A nanobody against a DUF362 domain-containing protein

A glutamate on a loop of the target is the most distinctive residue of this site, held in the starting model by arginine and tyrosine side chains of a nanobody. The target is a DUF362 domain-containing protein from a termite gut metagenome, possibly a single domain of it. All structures and changes in binding described here are predictions, not measurements.

Target sequence: MIPAHLESYYRPVTLRHGKSLKETKIHEAILDADVWINVPVLKHHGGANLSISMKNLMGIVWNRRYFHSHDLQQCIADICTLEKKPMLNVVDAYRLMKTNGPQGRTVADVVNTKAQFISQDIVAVDTAAAKFFNQVREMPLEIVGHLANGQALNLGTMNLDKLNVQRIRV

Starting nanobody: DVQLQASGGGSVQAGGSLRLSCVASQNIFRLGIKGWYRQVPGSQRERVALISGSKILYAGSVEGRFTISRDNAKNSIYLQMNNLKPEDSAVYYCRAQNDRDYWGQGTQVTVSS

Backbone model:
Amino acid sequence: MIPAHLESYYRPVTLRHGKSLKETKIHEAILDADVWINVPVLKHHGGANLSISMKNLMGIVWNRRYFHSHDLQQCIADICTLEKKPMLNVVDAYRLMKTNGPQGRTVADVVNTKAQFISQDIVAVDTAAAKFFNQVREMPLEIVGHLANGQALNLGTMNLDKLNVQRIRV
Amino acid sequence: DVQLQASGGGSVQAGGSLRLSCVASQNIFRLGIKGWYRQVPGSQRERVALISGSKILYAGSVEGRFTISRDNAKNSIYLQMNNLKPEDSAVYYCRAQNDRDYWGQGTQVTVSS
Repeated sequence: MIPAHLESYYRPVTLRHGKSLKETKIHEAILDADVWINVPVLKHHGGANLSISMKNLMGIVWNRRYFHSHDLQQCIADICTLEKKPMLNVVDAYRLMKTNGPQGRTVADVVNTKAQFISQDIVAVDTAAAKFFNQVREMPLEIVGHLANGQALNLGTMNLDKLNVQRIRV
Repeated sequence: DVQLQASGGGSVQAGGSLRLSCVASQNIFRLGIKGWYRQVPGSQRERVALISGSKILYAGSVEGRFTISRDNAKNSIYLQMNNLKPEDSAVYYCRAQNDRDYWGQGTQVTVSS
């Protein structure tokens, strides 16, 4: 239990291309892995606006509080510049939560959208997931700032029209 | 229970200015999406301005004329509305969206030519 929370399991890493996050500590299990598959759940996030593949990488960082006390959207993009990359991003969009709008009370509605998004391009997969989320709950793509920040860092593309998108129904 | 109270509306001549305020009963503007919407009777409510962290978005019709801002210490967001036009007349609603969706009661803005 405590060994999973001990700082000694995290190694310092320099993010040479990071703008706000330039140094961090990464869990050794990720740094030593031969294969890393990133499997986020698509959901709303109060700070980041959406939690998808890029935001999920915060889970491998020791000092996540740094992200929240600095430019969160940029720090999320910055962590994705880590030289060790996920081999694949598999976004679970099977169930999405809606807010209970004008009632003025907290009641979460769940929609069984039964969708999944898969790509090696972490920006492209998250852009597709964000567009999908926006069909269920208002989330303008521009407000999910780590997408544009990731594209600016050459981590991938938000321009899905330039990609060979395969749609598979199961 | 979190309540949003919008104020600062009123009547003004075209070219004039107004400043809208929205005060929350709790600290809910620090995180999430918050901003201003407006509605003309018989029409759908439309987005005017949003702020979340460092990102700000304006509707094209108000960009350059309106400025959204936030004061977390006062649990408030504001909308500075300059160079007002008759088409800006509407009921303006503030909104905070994080784990829940909170709406203010609205404040009327009327711009006469």

Numbering runs sequentially along each chain, without an antibody scheme. That glutamate is target Glu138, which forms salt bridges with binder Arg47 and Arg95 and a hydrogen bond with binder Tyr37. Nearby, the binder's Ile33, Leu50 and Leu57 cover a largely nonpolar patch including target Met139, Pro140 and Ile143, while its Ser52 hydrogen-bonds to target Asn49. Each design is made by mutating the incumbent, the best binder so far, and is compared with it.

1. In the variant with Ser52 to Gln in CDR2 and Asp101 to Ser in CDR3, predicted recognition of the target is far poorer than in the incumbent. Ser52 bonds to target Asn49 and lies against Ile143, while Asp101 rests on target Gly101. The variant has no reliable pose. Glutamine may be too long for the serine's place, but the mutations cannot be separated.

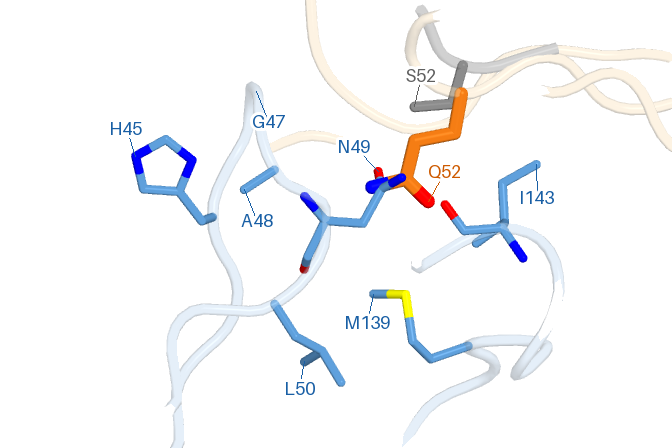
Ser52 to Gln, overlaid on the earlier pose near target Asn49, Met139 and Ile143, with the old side chain gray, the new one orange and target residues blue. Only one of the repeated predictions is pictured each time, with dashes for its possible hydrogen bonds; the text counts only contacts that most of the models share.

2. Next is Tyr102 to His in CDR3, and predicted binding holds. Neither ring makes a lasting contact with the target, which probably explains the tolerance. Binder Arg47 slips off target Pro140 and binder Lys55 off target Gly145, at no evident cost. Tyr102 stays.

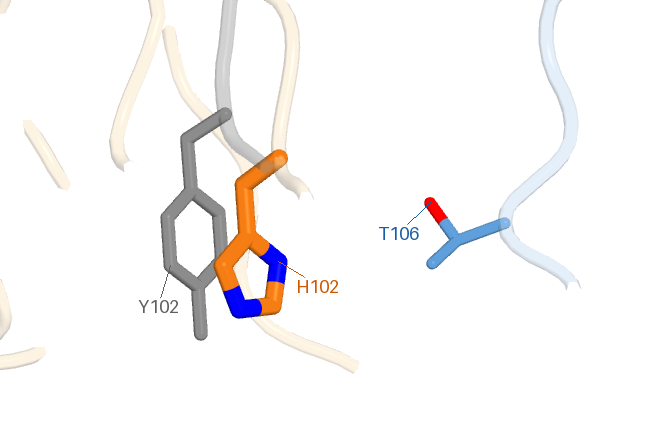
Tyr102 to His, with target Thr106.

3. The computed verdict on Gln97 to Tyr in CDR3 is essentially no change. Glutamine only grazes target His44, Arg137 and Glu138. Tyrosine lies against Arg137 and hydrogen-bonds to it and to the Glu138 backbone. The added contacts bring no clear benefit, so the incumbent stands.

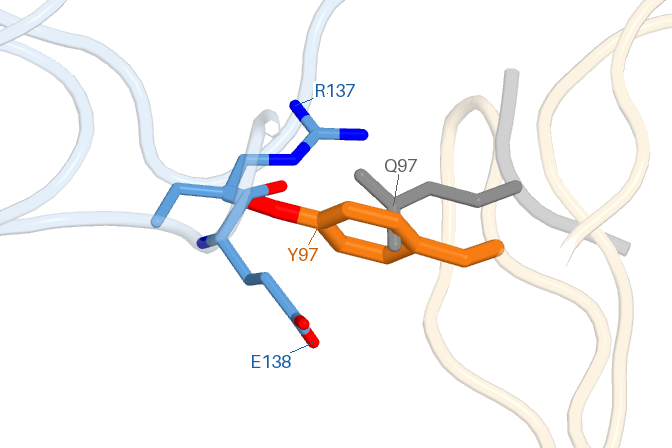
Gln97 to Tyr, with target Arg137 and Glu138.

4. With Leu50 to Glu and Leu57 to Asn in CDR2, the predicted affinity falls sharply. Both leucines sit on target Pro140, and Leu57 also reaches Glu142. The variant cannot be placed with confidence. Polar replacements plausibly strip the proline of its hydrophobic cover, and Glu50 would bring negative charge toward an already acidic surface.

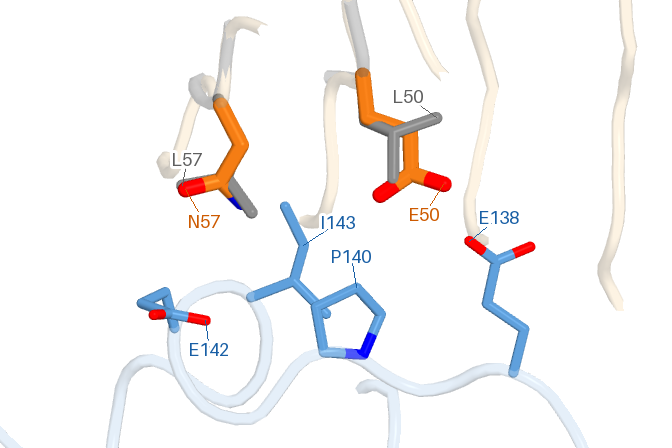
Leu50 to Glu and Leu57 to Asn, overlaid on the earlier pose near target Glu138, Pro140, Glu142 and Ile143.

5. In the model, Lys55 to Phe in CDR2 with Tyr102 to Gln appears to leave the binder worse at binding. Lys55 lies against target Gly145, whereas Tyr102 has no stable partner. No dependable pose emerges. Since position 102 has already tolerated histidine, the bulky ring at 55 is the likelier cause, though that is an inference.

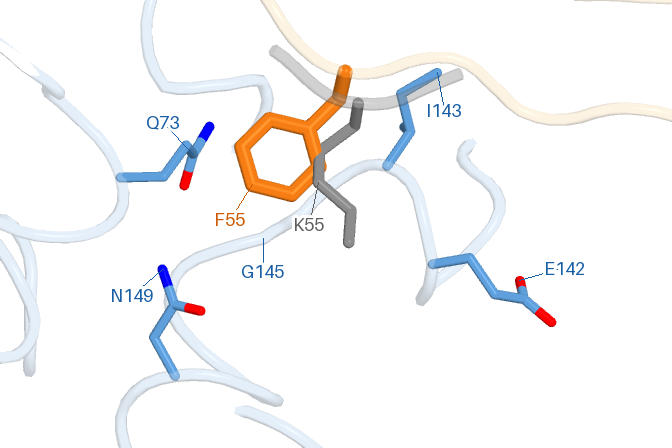
Lys55 to Phe, with target Gln73, Glu142, Ile143 and Gly145.

6. In the variant with Arg100 to Leu and Tyr102 to Phe, both in CDR3, predicted recognition is about equal to the incumbent's. Arg100 brushes target Thr99, and leucine gives up even that; Phe102 just reaches target Pro102. Both positions seem too peripheral for these hydrophobic side chains to bury much surface. Neither mutation is kept.

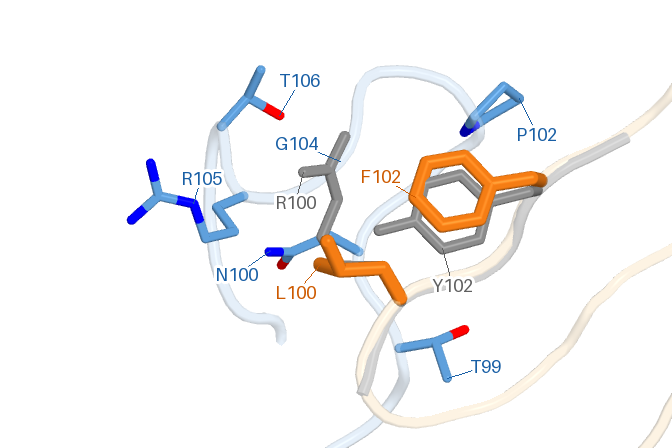
Arg100 to Leu and Tyr102 to Phe, with target Thr99, Asn100 and Pro102.

7. The next pair is Ser52 to Leu and Gln97 to Arg, and predicted binding worsens greatly, leaving no trustworthy pose. Leucine lacks the hydroxyl with which Ser52 bonds to target Asn49, and it needs more room. Arginine puts a positive charge where Gln97 skirts target Arg137. Either could be responsible.

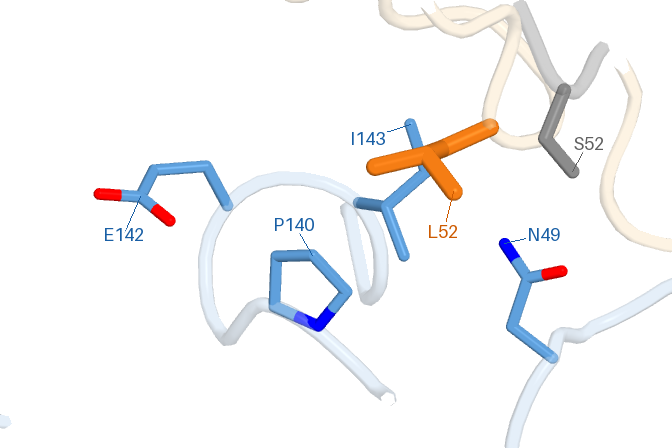
Ser52 to Leu, overlaid on the earlier pose near target Asn49, Pro140 and Ile143.

8. The computed verdict on Ile33 to Leu in CDR1 is a large gain. Isoleucine touches target Asn49, Met139 and Ile143; leucine settles against Glu138, and the pose shifts. The backbone bond from binder Gly32 to target Gly46 is lost, and binder Lys55 moves from target Gly145 to Gln73. In return, binder Ser52 adds a backbone hydrogen bond to target Asn49, and binder Asn98 pairs backbones with target Asn100. The two side chains are isomers, so moving the branch one carbon outward probably lets the whole binder seat better. This design becomes the incumbent.

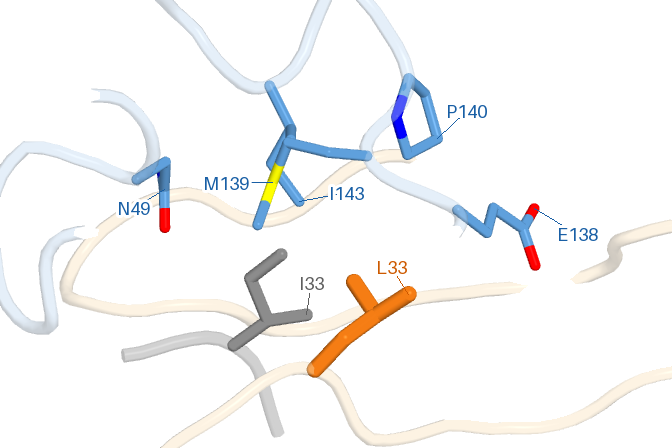
Ile33 to Leu, with target Asn49, Glu138, Met139, Pro140 and Ile143.

9. With Gly32 to Trp in CDR1, the predicted affinity falls. Glycine scarcely meets target His44 and Asn100, whereas the indole leans on His44 and Gly46. The pose shifts, and although CDR3 picks up contacts with target Arg137 and Thr99, binder Leu33 leaves target Glu138, Leu57 leaves Glu142, and Ser52 loses its backbone bond to Asn49. The ring seems to lever the binder out of its seat.

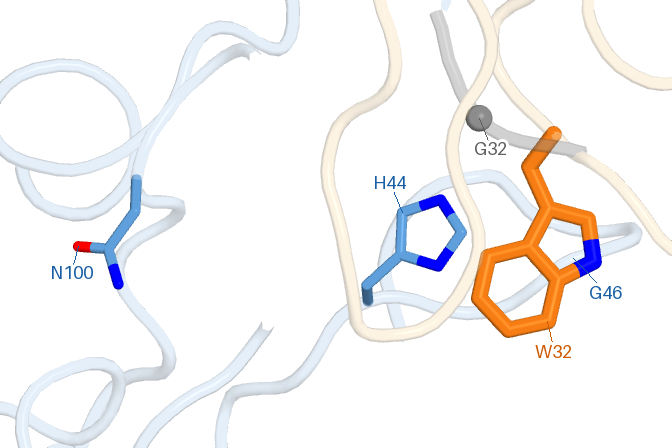
Gly32 to Trp, with target His44, Gly46 and Asn100.

10. In the model, Ser54 to Gly with Lys55 to Asn, both in CDR2, appears to leave the binder better at binding. Position 54 stays clear of the target. Lys55 rests against target Gln73 and Ile143; asparagine keeps the Ile143 contact and hydrogen-bonds to Gln73. Binder Gly53 gains a backbone bond to target Asn49, while Ser52 comes off Ile143. A more flexible turn and a shorter polar side chain could each help, and both are carried forward.

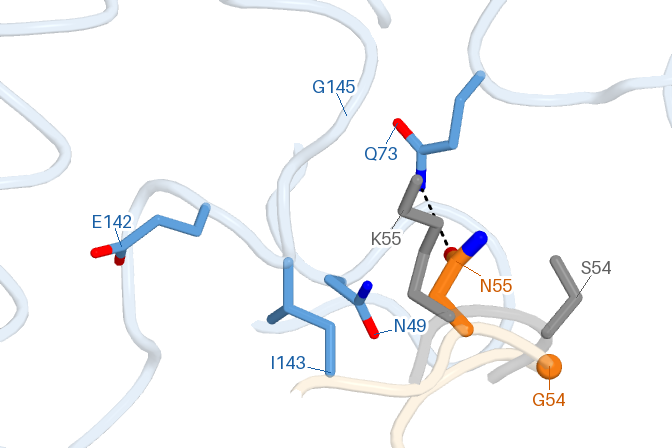
Ser54 to Gly and Lys55 to Asn, with target Asn49, Gln73 and Ile143.

11. In the variant with Ile28 to Val and Leu33 to Ile, both in CDR1, predicted recognition is far poorer than in the incumbent. Position 28 makes no lasting contact either way. At 33, isoleucine still touches target Glu138 but exchanges Pro140 for Met139. So small a change in contacts hardly explains the loss, though it agrees with the preference for leucine in design 8.

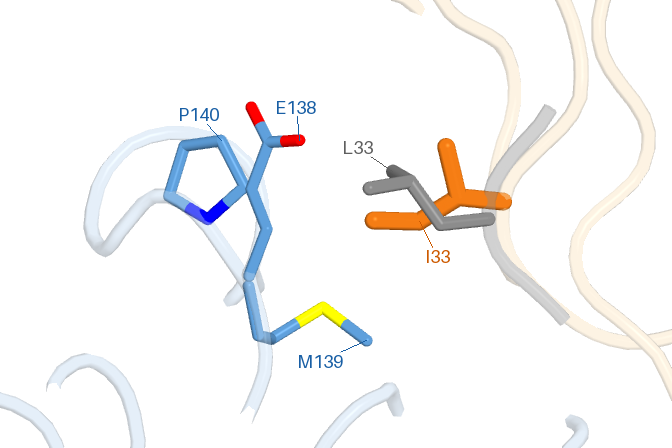
Leu33 to Ile, with target Glu138, Met139 and Pro140.

12. Here Leu33 to Ile is paired with Asn55 to Lys, and predicted binding worsens greatly. Ile33 keeps target Glu138 but loses Pro140; Lys55 keeps target Ile143 but loses the bond to Gln73. Binder Gly53 releases target Asn49, and a new contact between binder Leu50 and target Ile143 does not compensate. Both mutations undo earlier accepted changes, so both may contribute.

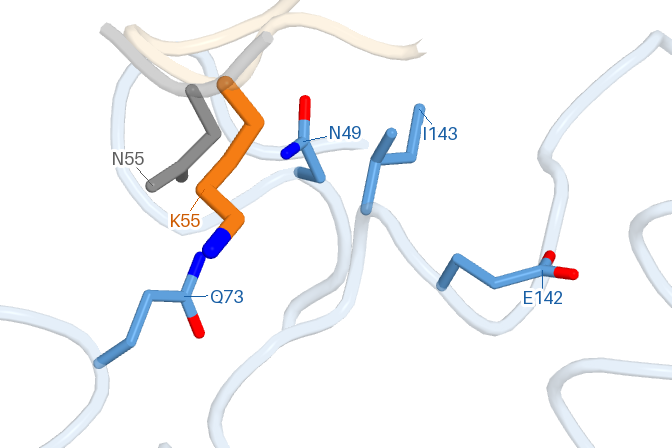
Asn55 to Lys, with target Asn49, Gln73 and Ile143.

13. The computed verdict on Ser52 to His is a large loss. Serine holds target Asn49 through side chain and backbone. Histidine hydrogen-bonds to target His44 and Asn49 and also presses on Met139 and Ile143. Its neighbours pay for this: binder Gly53, Asn55 and Gln97 lose their hydrogen bonds to target Asn49, Gln73 and Arg137, respectively. The position probably needs a small residue, which would also fit the glutamine and leucine results.

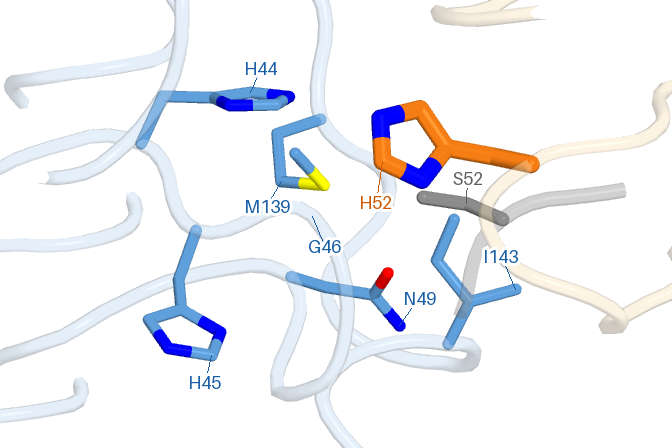
Ser52 to His, with target His44, Asn49, Met139 and Ile143.

14. With Gln97 to Tyr and Arg100 to Asp, the predicted affinity rises. In the incumbent, Gln97 lies against target Arg137 and hydrogen-bonds to it; tyrosine keeps the packing and bonds instead to the backbone of target Lys98. Asp100, like the arginine, only brushes target Thr99, though its charge may better suit the nearby basic residues. Binder Asn98 engages target Asn100 more closely and binder Tyr37 settles against target Glu138, while Asn55 loses its bond to target Gln73. Tyr97 alone was neutral in the earlier pose, so credit cannot be assigned. Both mutations join the incumbent.

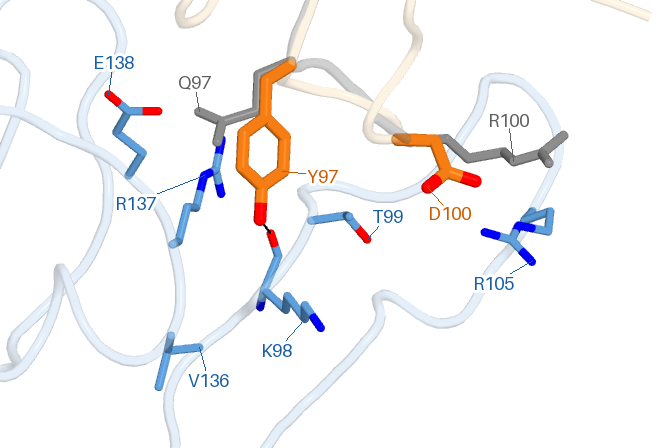
Gln97 to Tyr and Arg100 to Asp, with target Lys98, Thr99, Arg105 and Arg137.

15. In the model, Leu57 to Phe with Asp101 to Asn appears to leave the binder much worse at binding, with no convincing pose. Leu57 fits against target Pro140, Glu142 and Ile143, whereas Asp101 only skims target Thr99. A rigid ring may not fit the leucine's place, although the lost charge at 101 could also matter.

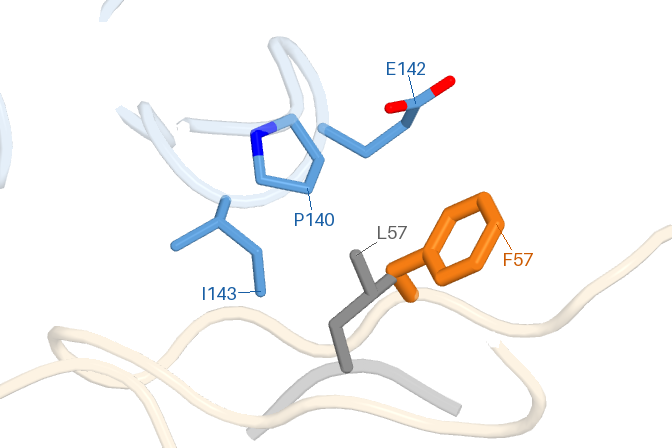
Leu57 to Phe, with target Pro140, Glu142 and Ile143.

16. In the variant with Asn55 to Lys and Tyr97 to Arg, predicted recognition is far poorer than in the incumbent. Lys55 adds target Gly145 to the Ile143 contact. Arg97 touches target Thr99 and trades the backbone of target Lys98 for that of Glu138, but its charge sits close to Arg137, where repulsion is likely. The pose shifts back toward the starting contacts: binder Gly32 regains target Gly46, while Leu33, Gly53 and Asn98 lose their holds on target Glu138, Asn49 and the Asn100 backbone, respectively. Either mutation could drive this.

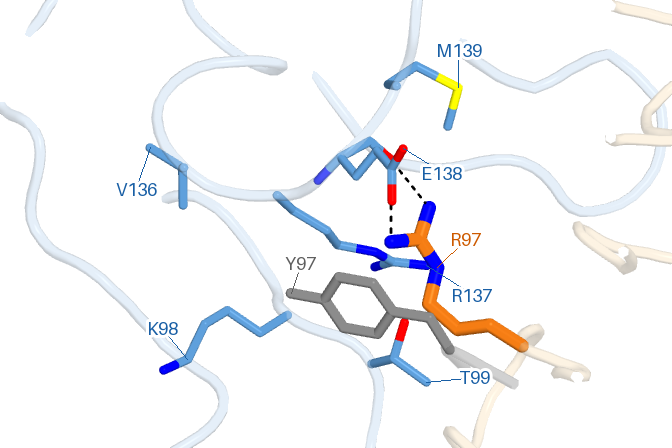
Tyr97 to Arg, with target Lys98, Thr99, Arg137 and Glu138.

17. Next come Gly53 to Tyr in CDR2 and Asp101 to Ser, and predicted binding worsens greatly. Tyr53 lies on target His44, Gly46 and Gly47 but lacks glycine's backbone bond to Asn49, and Ser101 drifts from target Thr99. Despite new contacts elsewhere, target Glu138 loses its salt bridge with binder Arg47 and its packing with Tyr37, and binder Tyr97 releases target Lys98. Bulk at 53 may be prying the interface apart, though the serine's share is unknown.

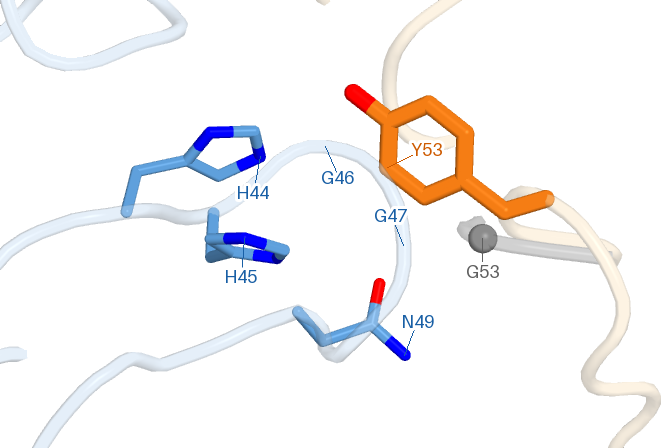
Gly53 to Tyr, with target His44, Gly46, Gly47 and Asn49.

18. The computed verdict on Leu33 to Ile with Arg95 to Gly in CDR3 is a large loss, and the pose is uncertain. Both original residues engage target Glu138, leucine by packing and arginine by a salt bridge. Glycine removes that bridge, but isoleucine at 33 is already disfavored, so the arginine's own worth is not isolated.

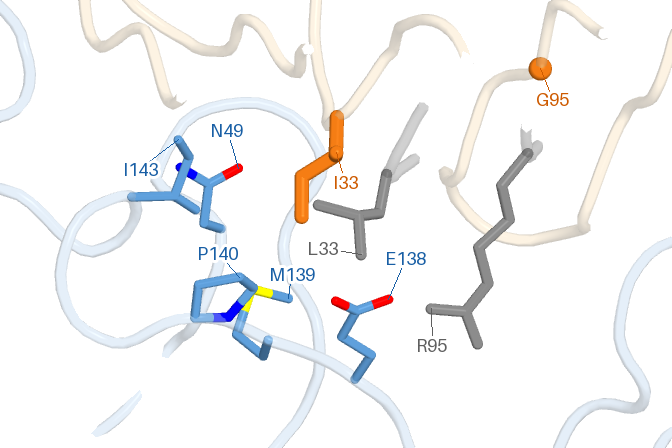
Leu33 to Ile and Arg95 to Gly, with target Asn49, Glu138, Met139 and Pro140.

The best overall is design 14, carrying Ile33 to Leu, Ser54 to Gly, Lys55 to Asn, Gln97 to Tyr and Arg100 to Asp. It has a confidently modelled interface and is predicted to bind far better than the start.

Final nanobody: DVQLQASGGGSVQAGGSLRLSCVASQNIFRLGLKGWYRQVPGSQRERVALISGGNILYAGSVEGRFTISRDNAKNSIYLQMNNLKPEDSAVYYCRAYNDDDYWGQGTQVTVSS

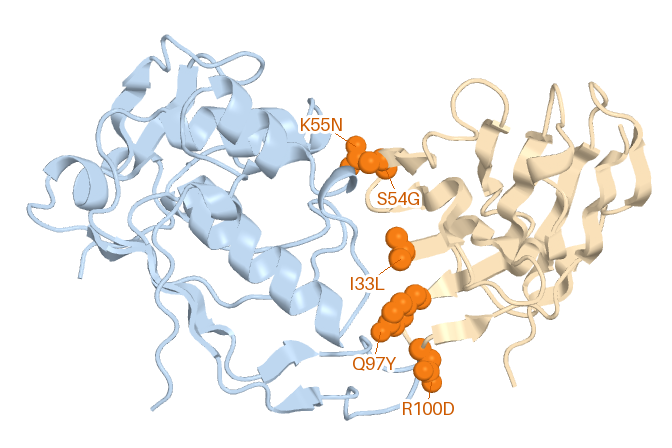
The whole final complex, with the target pale blue, the binder pale orange and side chains that differ from the start as orange spheres.

The predictions favor a binder that surrounds target Glu138 with arginines at 47 and 95, tyrosine at 37 and, most clearly, leucine rather than isoleucine at 33. They favor leucines at 50 and 57 over target Pro140, and a compact Ser52, Gly53, Gly54, Asn55 turn that bonds to target Asn49 and rests on Ile143. In CDR3, they favor Tyr97 against target Arg137, together with Asp100, while binder Asn98 and Asp99 hydrogen-bond along the target loop from Thr99 to Gly101. Position 102 looks tolerant of histidine and phenylalanine.

They disfavor bulk at 32 and 52, even when it adds contacts. On the weaker evidence of paired mutations, they also disfavor large residues at 53 and 55, polar replacements for the CDR2 leucines, phenylalanine at 57, arginine at 97, and removal of Arg95 or Asp101.